User: The target is a bacterial HicB family antitoxin from a type II toxin-antitoxin system, and the binder is a nanobody.

Target sequence: MTTKSRPKSLRLTAEVWKEGSMYTAYCRELDLASCGRTIEEAWNNLREVFQIFLKETSQKGTLKELLAEAGLMDQGDRIGRPEHFIGHLELPLPS

Starting nanobody: EVQLVESGGGLVQAGGSLRLSCVASGITELLRNVAWYRQPPGNERDWVATISRYMTNYADSVKGRFTVSRDNAKNTLYLQMNSLEPEDTATYYCWDYRRRIWGQGTLVTVSS

Predicted complex (target, then binder):
Amino acid sequence: MTTKSRPKSLRLTAEVWKEGSMYTAYCRELDLASCGRTIEEAWNNLREVFQIFLKETSQKGTLKELLAEAGLMDQGDRIGRPEHFIGHLELPLPS
Amino acid sequence: EVQLVESGGGLVQAGGSLRLSCVASGITELLRNVAWYRQPPGNERDWVATISRYMTNYADSVKGRFTVSRDNAKNTLYLQMNSLEPEDTATYYCWDYRRRIWGQGTLVTVSS
């Protein structure tokens, strides 16, 4: 192919934590979840869930509306949550 | 306030069947991503099955015997348990991934 449309990507936030005997992966923006026996497995399974979501909603013509309802906006080269900063704070416990 | 309520537990002989229900109260939103866990006496909560919008997964120990399903009209999740064994004795909990909440549990006792 000699021509190519400008790529766009979708930036999402996911958390992974252990719940009982399994790792859970969860994306709050789209309310999508997966699990796995390892962190990597849970993550890869969530990625598969995203691919199904993208395929299904594209076929229905609902993708853009659903992304907008989730607060995910066109930021130029990607669609994502604007002005979104994530960090961790570490504080000492009182004696 | 949002609560998950399990029901359908009880005493059953080995080889029998039970169907558990998990119903959310205090919300109108659909429960999309829910897991069933079980806690045998004196043990950690052990994963049983997960139902999400696009995938259903089972622990190896319950594959072929347990089935999760969903009734979206009633916003209710089910766990159908067949061919029950004494090792399935536990308190069964549903877990909502989005809200990170547990139900109160329903006790299943499988007698030999």
């Amino acid at each position: 192919m000699t021509t190519k449309s400008r790529p766009k990507s979708l930036r999402l936030t996911a958390e992974v934590w252990k719940e009982g005997s399994m790792y859970t992966a969860y994306c709050r923006e789209l309310d999508l979840a997966s699990c796995g026996r390892t962190i990597e497995e849970a993550w890869n399974n969530l990625r598969e869930v995203f691919q199904i979501f993208l395929k299904e909603t594209s076929q229905k013509g609902t993708l853009k509306e659903l992304l907008a309802e989730a607060g995910l906006m066109d930021q130029g080269d990607r669609i994502g949550r604007p002005e979104h900063f994530i960090g961790h704070l570490e504080l000492p416990l009182p004696s | 306030e949002v609560q998950l309520v399990e029901s359908g537990g009880g005493l059953v002989q080995a080889g029998g069947s039970l169907r558990l229900s998990c119903v959310a109260s205090g919300i109108t939103e659909l429960l999309r991503n829910v897991a069933w866990y079980r806690q045998p006496p004196g043990n950690e909560r052990d994963w049983v099955a997960t139902i999400s919008r696009y995938m259903t997964n089972y622990a190896d120990s319950v594959k072929g015997r347990f089935t999760v399903s969903r009734d979206n009209a009633k916003n209710t999740l089910y766990l159908q348990m067949n061919s029950l064994e004494p090792e399935d004795t536990a308190t069964y909990y549903c877990w909502d991934y989005r809200r990170r909440i547990w139900g109160q549990g329903t006790l299943v006792t499988v007698s030999s």

How does this design sit?

Expert: All structures and binding effects here are computed predictions, not experimental observations. Numbering runs sequentially along each chain, without an antibody scheme.

In the nanobody's CDR1, R32 forms a salt bridge with target D31, while N33 hydrogen-bonds to that residue's side chain and backbone. In CDR2, Y54 and M55 cover a largely hydrophobic patch: target L32 and helical V49, I52, F53 and E56. In CDR3, W95 and Y97 lie against strands bearing target W17 and Y26. Framework residues Y37, W47 and D60 reach target E19, M22 and R37, respectively.

User: What happens with R32Q, Y97R and R100H in the nanobody?

Expert: This mutant is far inferior by the score, with no reliable pose. It gives up the arginines that pair with target D31 and E15, and puts a charge where Y97 rests on target T24, Y26 and A33. Any of these could matter.

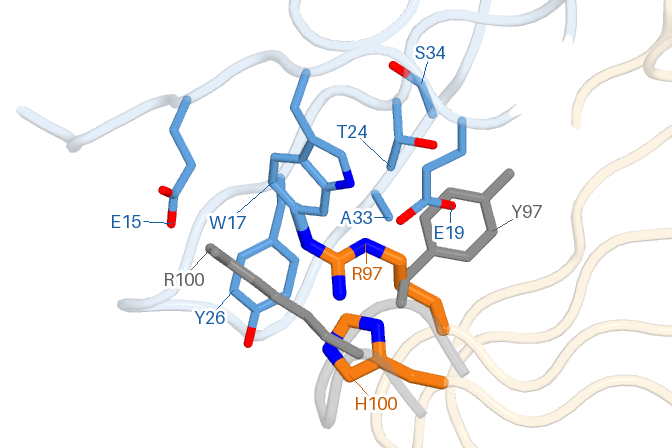
Y97R and R100H near target E15, W17 and Y26, with old side chains gray, new ones orange and target residues blue. Here and below, any dashes link polar atoms that lie close in one sampled model; the description keeps to bonds found in a majority of the models.

User: And T50R, R53Y and R98E?

Expert: Expect a much weaker binder, whose placement is unresolved. Originally, T50 grazes target C35, R53 has no steady partner, and R98 leans on target Y26. Glutamate at 98 might be repelled by target D31, though its effect is not isolated.

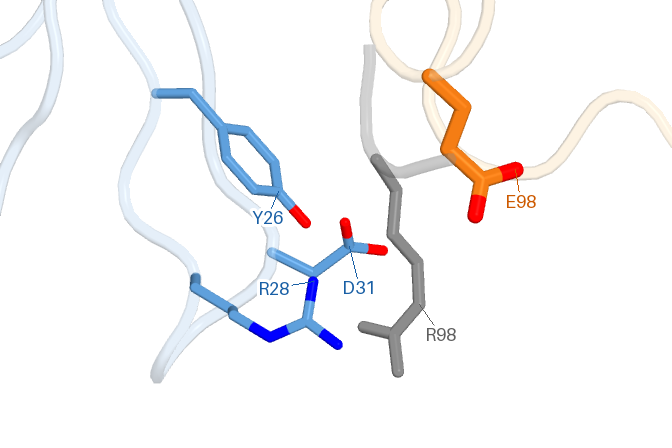
R98E beside target Y26, R28 and D31.

User: What about Y54F, Y97M and R100K?

Expert: The mutant underperforms in silico and lacks a dependable pose. Position 54 loses its hydroxyl near target E56, 97 loses its ring against target Y26, and the side chain pairing with target E15 changes shape. Fairly conservative mutations may add up.

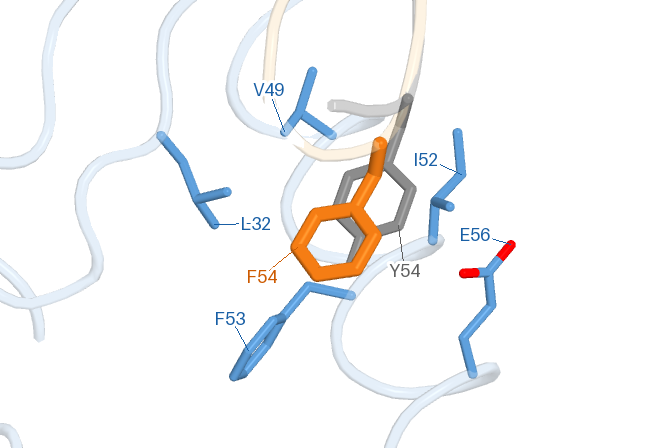
Y54F among target L32, I52, F53 and E56.

User: How do N33K and R98I fare?

Expert: They are predicted to diminish binding sharply. The new contacts are uncertain, but a long lysine probably cannot reproduce N33's hydrogen bonds to target D31, despite its complementary charge. R98's packing against target Y26 may suffer too.

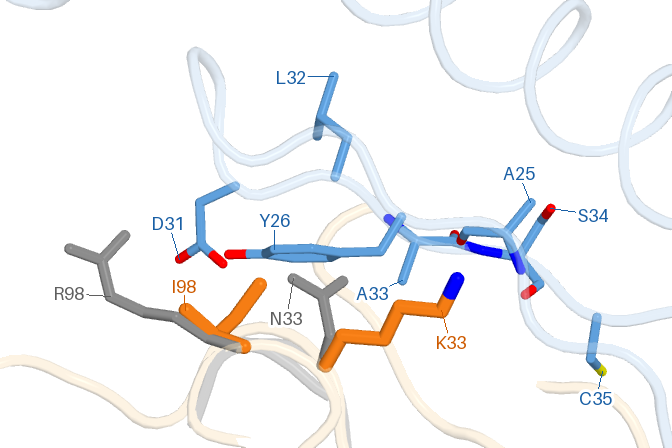
N33K and R98I, overlaid on the earlier pose, near target Y26, D31 and A33.

User: What do R53L and R98K do?

Expert: This mutant is superior by the score and becomes the best design so far. L53 brushes target L32 and F53, a plausible setting for leucine, and position 98 moves from target Y26 to acidic D31, which may suit lysine. The pose also shifts: binder R32 gains a hydrogen bond to the target's L30 backbone, while binder W47 trades target S21 and C35 for E19. Neither mutation can be credited alone.

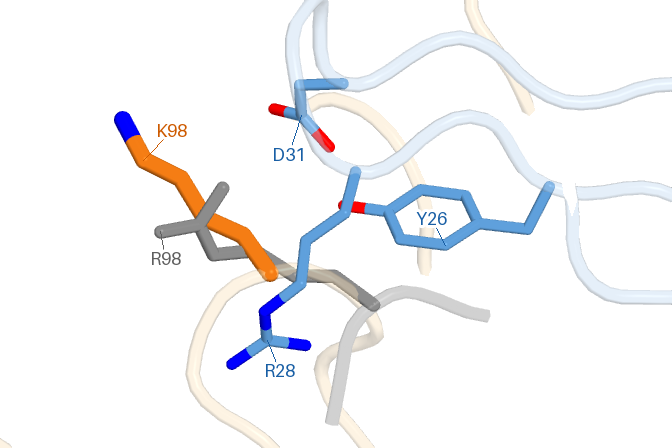
R98K with target Y26, R28 and D31.

User: On that background, what about R32Y, Y54F and K98R?

Expert: Predicted binding drops steeply, and no convincing pose emerges. Phenylalanine cannot make the hydrogen bond that Y54 now donates to target E56, and tyrosine at 32 removes a positive charge beside target D31.

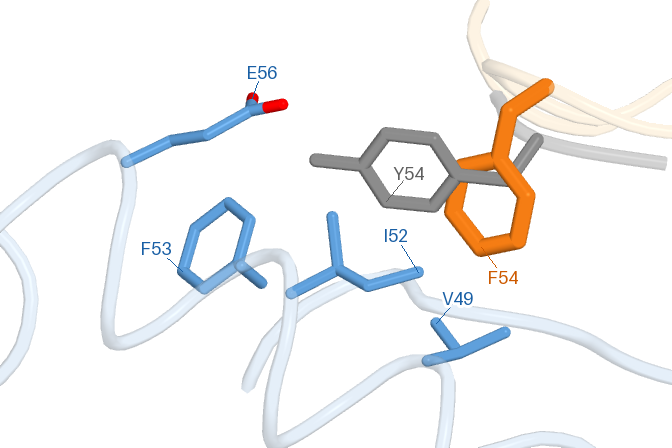
Y54F, superimposed on the earlier pose, facing target V49, I52 and E56.

User: And S52M, Y97I and R100G?

Expert: Together they are predicted to boost binding, and all three join the best design so far. Where S52 only skims target A33, methionine stretches along A33, S34 and C35 of that strand, perhaps filling unused space. I97 keeps target W17 and Y26 but releases T24 and A33. G100 forfeits the salt bridge to target E15, yet also removes a like charge near target R28, which may compensate.

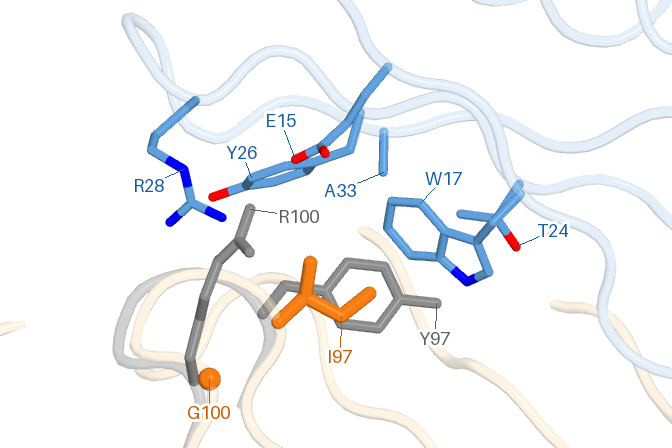
Y97I and R100G near target E15, W17, Y26 and R28.

User: What follows from Y54R, N57D and I97V?

Expert: The mutant underperforms badly in silico and cannot be placed reliably. Charges arrive where Y54 meets target V49 and I52 and where N57 meets target M22 and C35. Burying them against nonpolar side chains is probably costly.

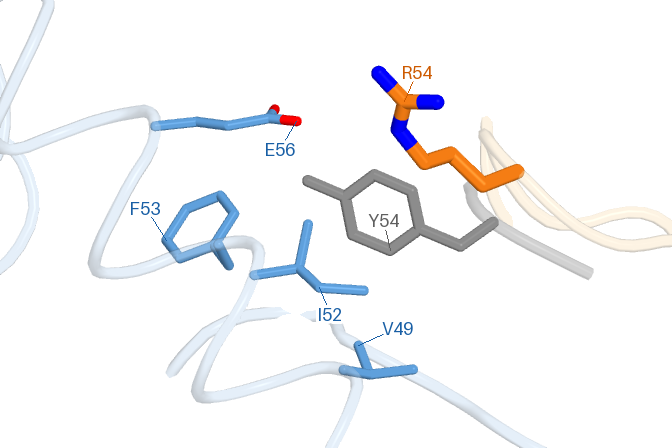
Y54R, laid over the earlier pose, by target V49, I52 and E56.

User: How about L53R, Y54N and I97L?

Expert: By the score, this is greatly inferior, and its pose is uncertain. Asparagine offers the target helix much less surface than Y54, leucine branches differently from I97 against target W17 and Y26, and R53 returns a charge near hydrophobic residues.

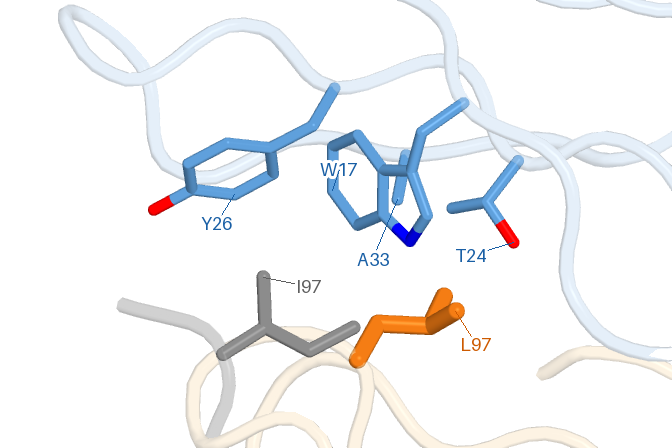
I97L beside target W17, T24, Y26 and A33.

User: What if CDR1 takes R32N and N33G?

Expert: A far weaker binder is expected, with no clear pose. R32 hydrogen-bonds to the target backbone at L30 and D31, and N33 also holds target D31. Shortening one side chain and deleting the other probably dismantles this network.

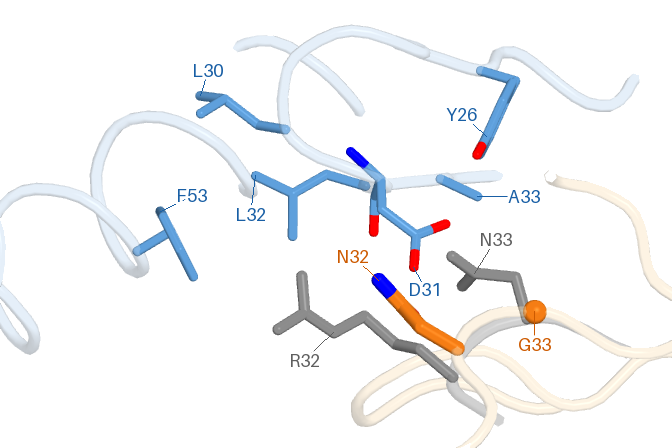
R32N and N33G, overlaid on the earlier pose, near target L30, D31 and L32.

User: And N33D, M52V and L53F?

Expert: These are predicted to diminish binding greatly. Without a trustworthy pose the reasons are tentative: aspartate at 33 would face the like charge of target D31, and valine lacks M52's reach along target A33 to C35.

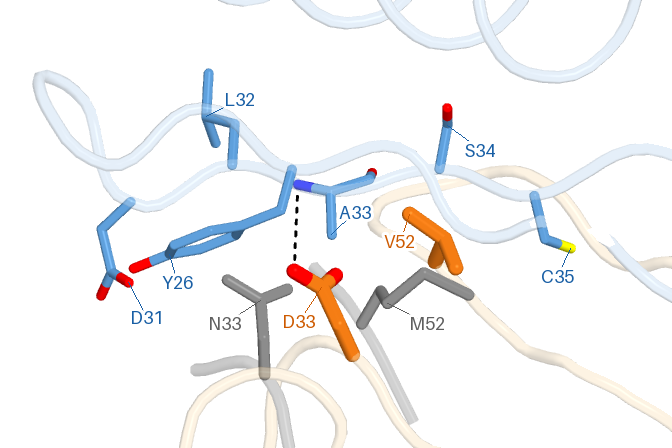
M52V and N33D along target D31 through C35.

User: What does M52W do alone?

Expert: It underperforms heavily in silico. Tryptophan still touches target A33, S34 and C35, but binder M55 loses target S34 and N45, and binder R32 loses target L32. Despite some packing gained elsewhere, the bulky ring seems to unsettle its neighbors.

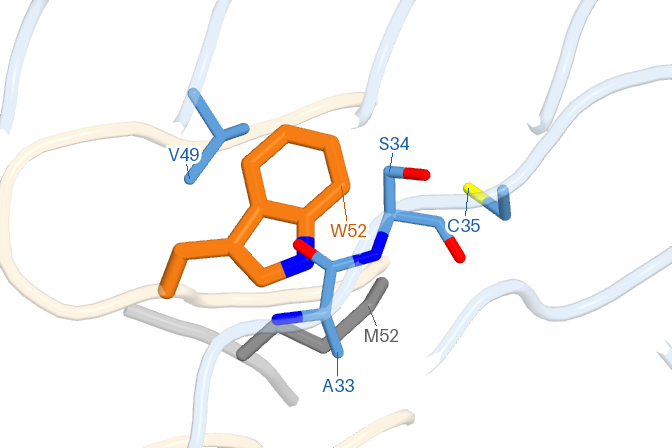
M52W against target A33, S34, C35 and V49.

User: And N57G?

Expert: It is expected to give a stronger binder and is carried into the best design so far. N57 rests on target M22 and C35, whereas glycine scarcely reaches C35. In exchange, binder W47 settles on target M22, Y54 packs against target E56, and D60 forms a salt bridge with target R37. Extra room or backbone freedom may let these residues seat better.

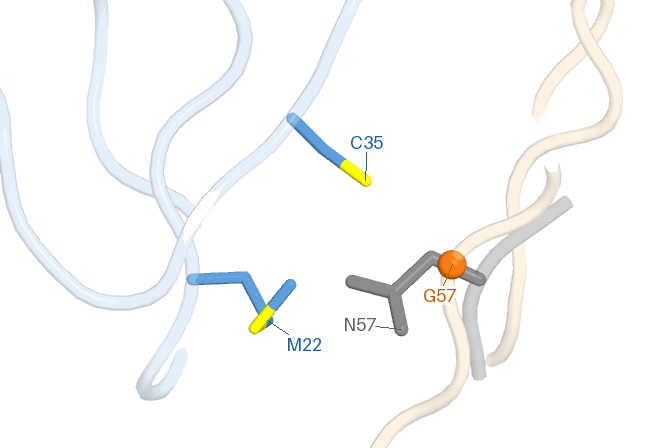
N57G next to target M22 and C35.

User: How does M52Y fare?

Expert: It is inferior by the score. Tyrosine retains the contacts with target A33 to C35 and adds a hydrogen bond to target T24, but binder M55 loses target N45, as it does with tryptophan. A rigid ring may fit less well than flexible methionine.

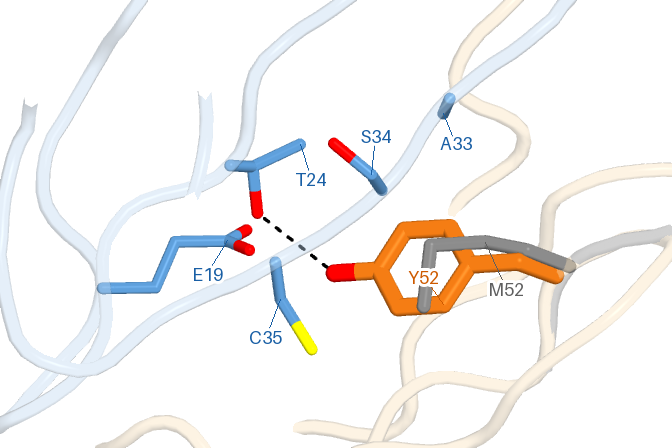
M52Y near target T24, A33, S34 and C35.

User: What about Y54G with K98R?

Expert: Modelled binding is much weaker, and the pose is undetermined. Glycine removes the ring covering target V49, I52 and F53, along with the hydrogen bond to target E56. Arginine may also disturb K98's fit against target D31.

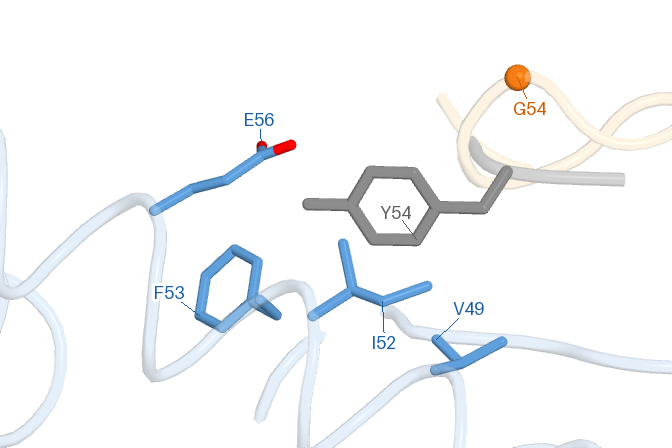
Y54G, placed on the earlier pose, opposite target V49, I52, F53 and E56.

User: And M55A?

Expert: This mutation is predicted to diminish binding. M55 spans target strand residues S34 and C35 and helical N45, while alanine holds no lasting contact. Binder R32 and N33 also lose packing, suggesting that methionine's length steadies the wider interface.

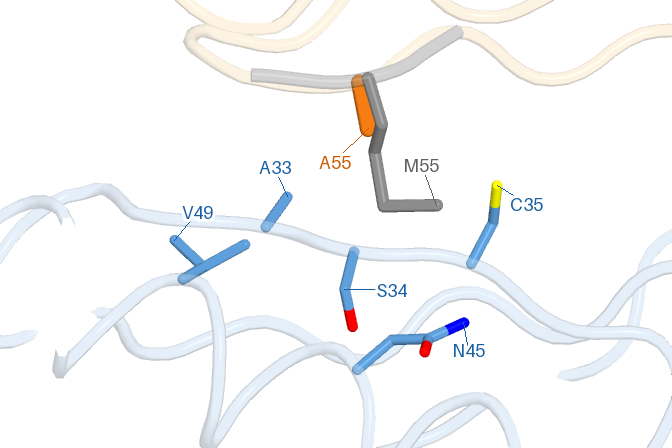
M55A near target S34, C35 and N45.

User: What comes of N33Y and Y54R?

Expert: The pair is far inferior by the score, with no credible placement. Tyrosine may be too large for N33's site at target D31, and arginine probably suits the helix's hydrophobic face poorly, even with target E56 nearby.

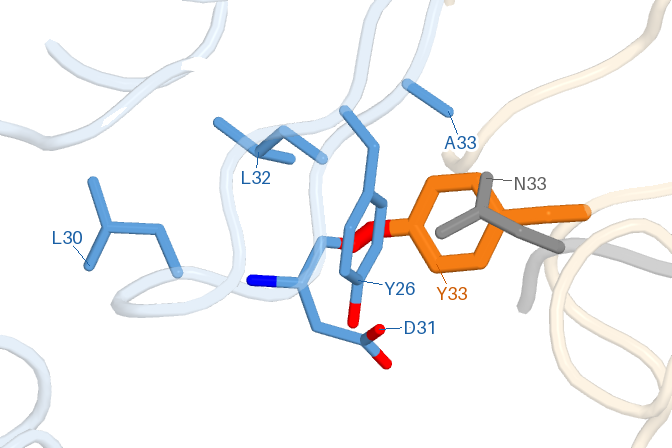
N33Y among target Y26, D31, L32 and A33.

User: And N33R, L53M and I97G?

Expert: This mutant underperforms by a wide margin in silico. R33 turns to target W17 and Y26, abandoning the hydrogen bonds to target D31, while G97 loses isoleucine's hold on those two rings. M53 gains packing against target L32, apparently too little to compensate.

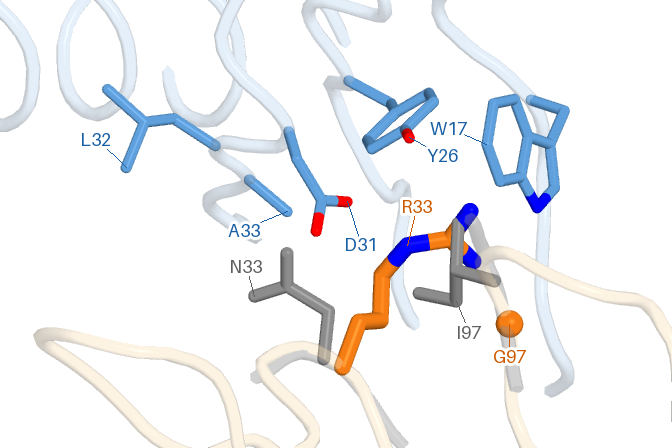
N33R and I97G near target W17, Y26 and D31.

User: What about Y54V and I97V?

Expert: The result is expected to be a much weaker binder, and its pose is unreliable. Both valines are hydrophobic, but they may be too short to match Y54 on the target helix and I97 on target W17 and Y26.

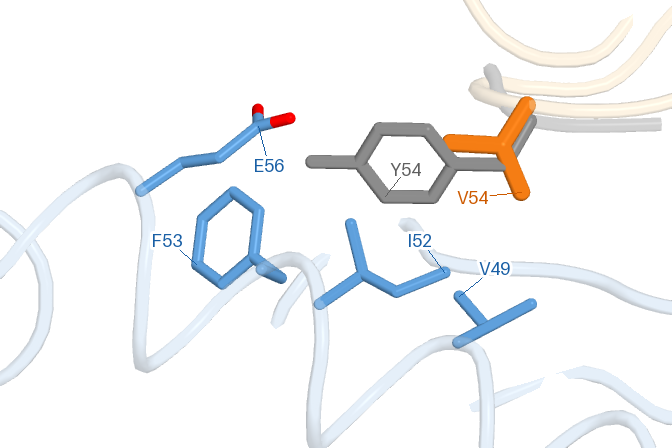
Y54V, overlaid on the earlier pose, beside target V49, I52, F53 and E56.

User: Which design is best overall?

Expert: The one carrying S52M, R53L, N57G, Y97I, R98K and R100G. It is far superior to the start by the score, though confidence in its predicted interface is only moderate.

Final nanobody: EVQLVESGGGLVQAGGSLRLSCVASGITELLRNVAWYRQPPGNERDWVATIMLYMTGYADSVKGRFTVSRDNAKNTLYLQMNSLEPEDTATYYCWDIKRGIWGQGTLVTVSS

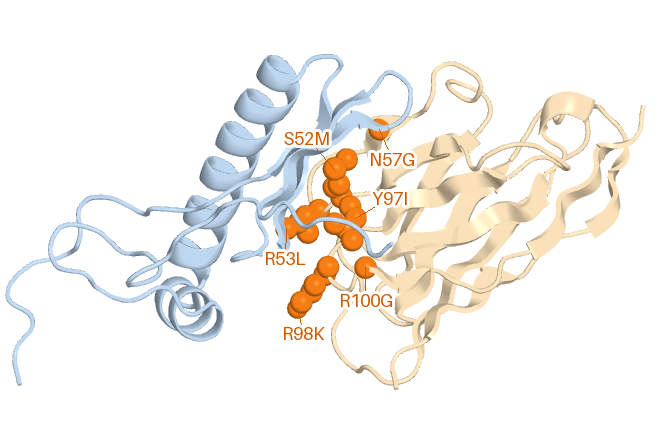
The final complex, with the target pale blue, the binder pale orange and side chains differing from the start as orange spheres.

User: What does this target want from a binder?

Expert: The predictions favor hydrogen-bond donors around target L30 and D31, supplied by binder R32 and compact N33, with K98 alongside. They favor long, flexible methionines at 52 and 55 along the target's A33 to C35 strand, and tyrosine at 54 to cover the helix and bond to target E56. Binder W95 and I97 provide nonpolar packing around target W17 and Y26. Glycine is preferred at 57, while framework Y37, W47 and D60 engage target E19, M22 and R37.

They disfavor aromatic rings at 52 and alanine at 55. Every mutant replacing R32, N33 or Y54 also underperforms, so new charges or size changes there look risky, although those mutations always come with others and their individual costs remain unknown.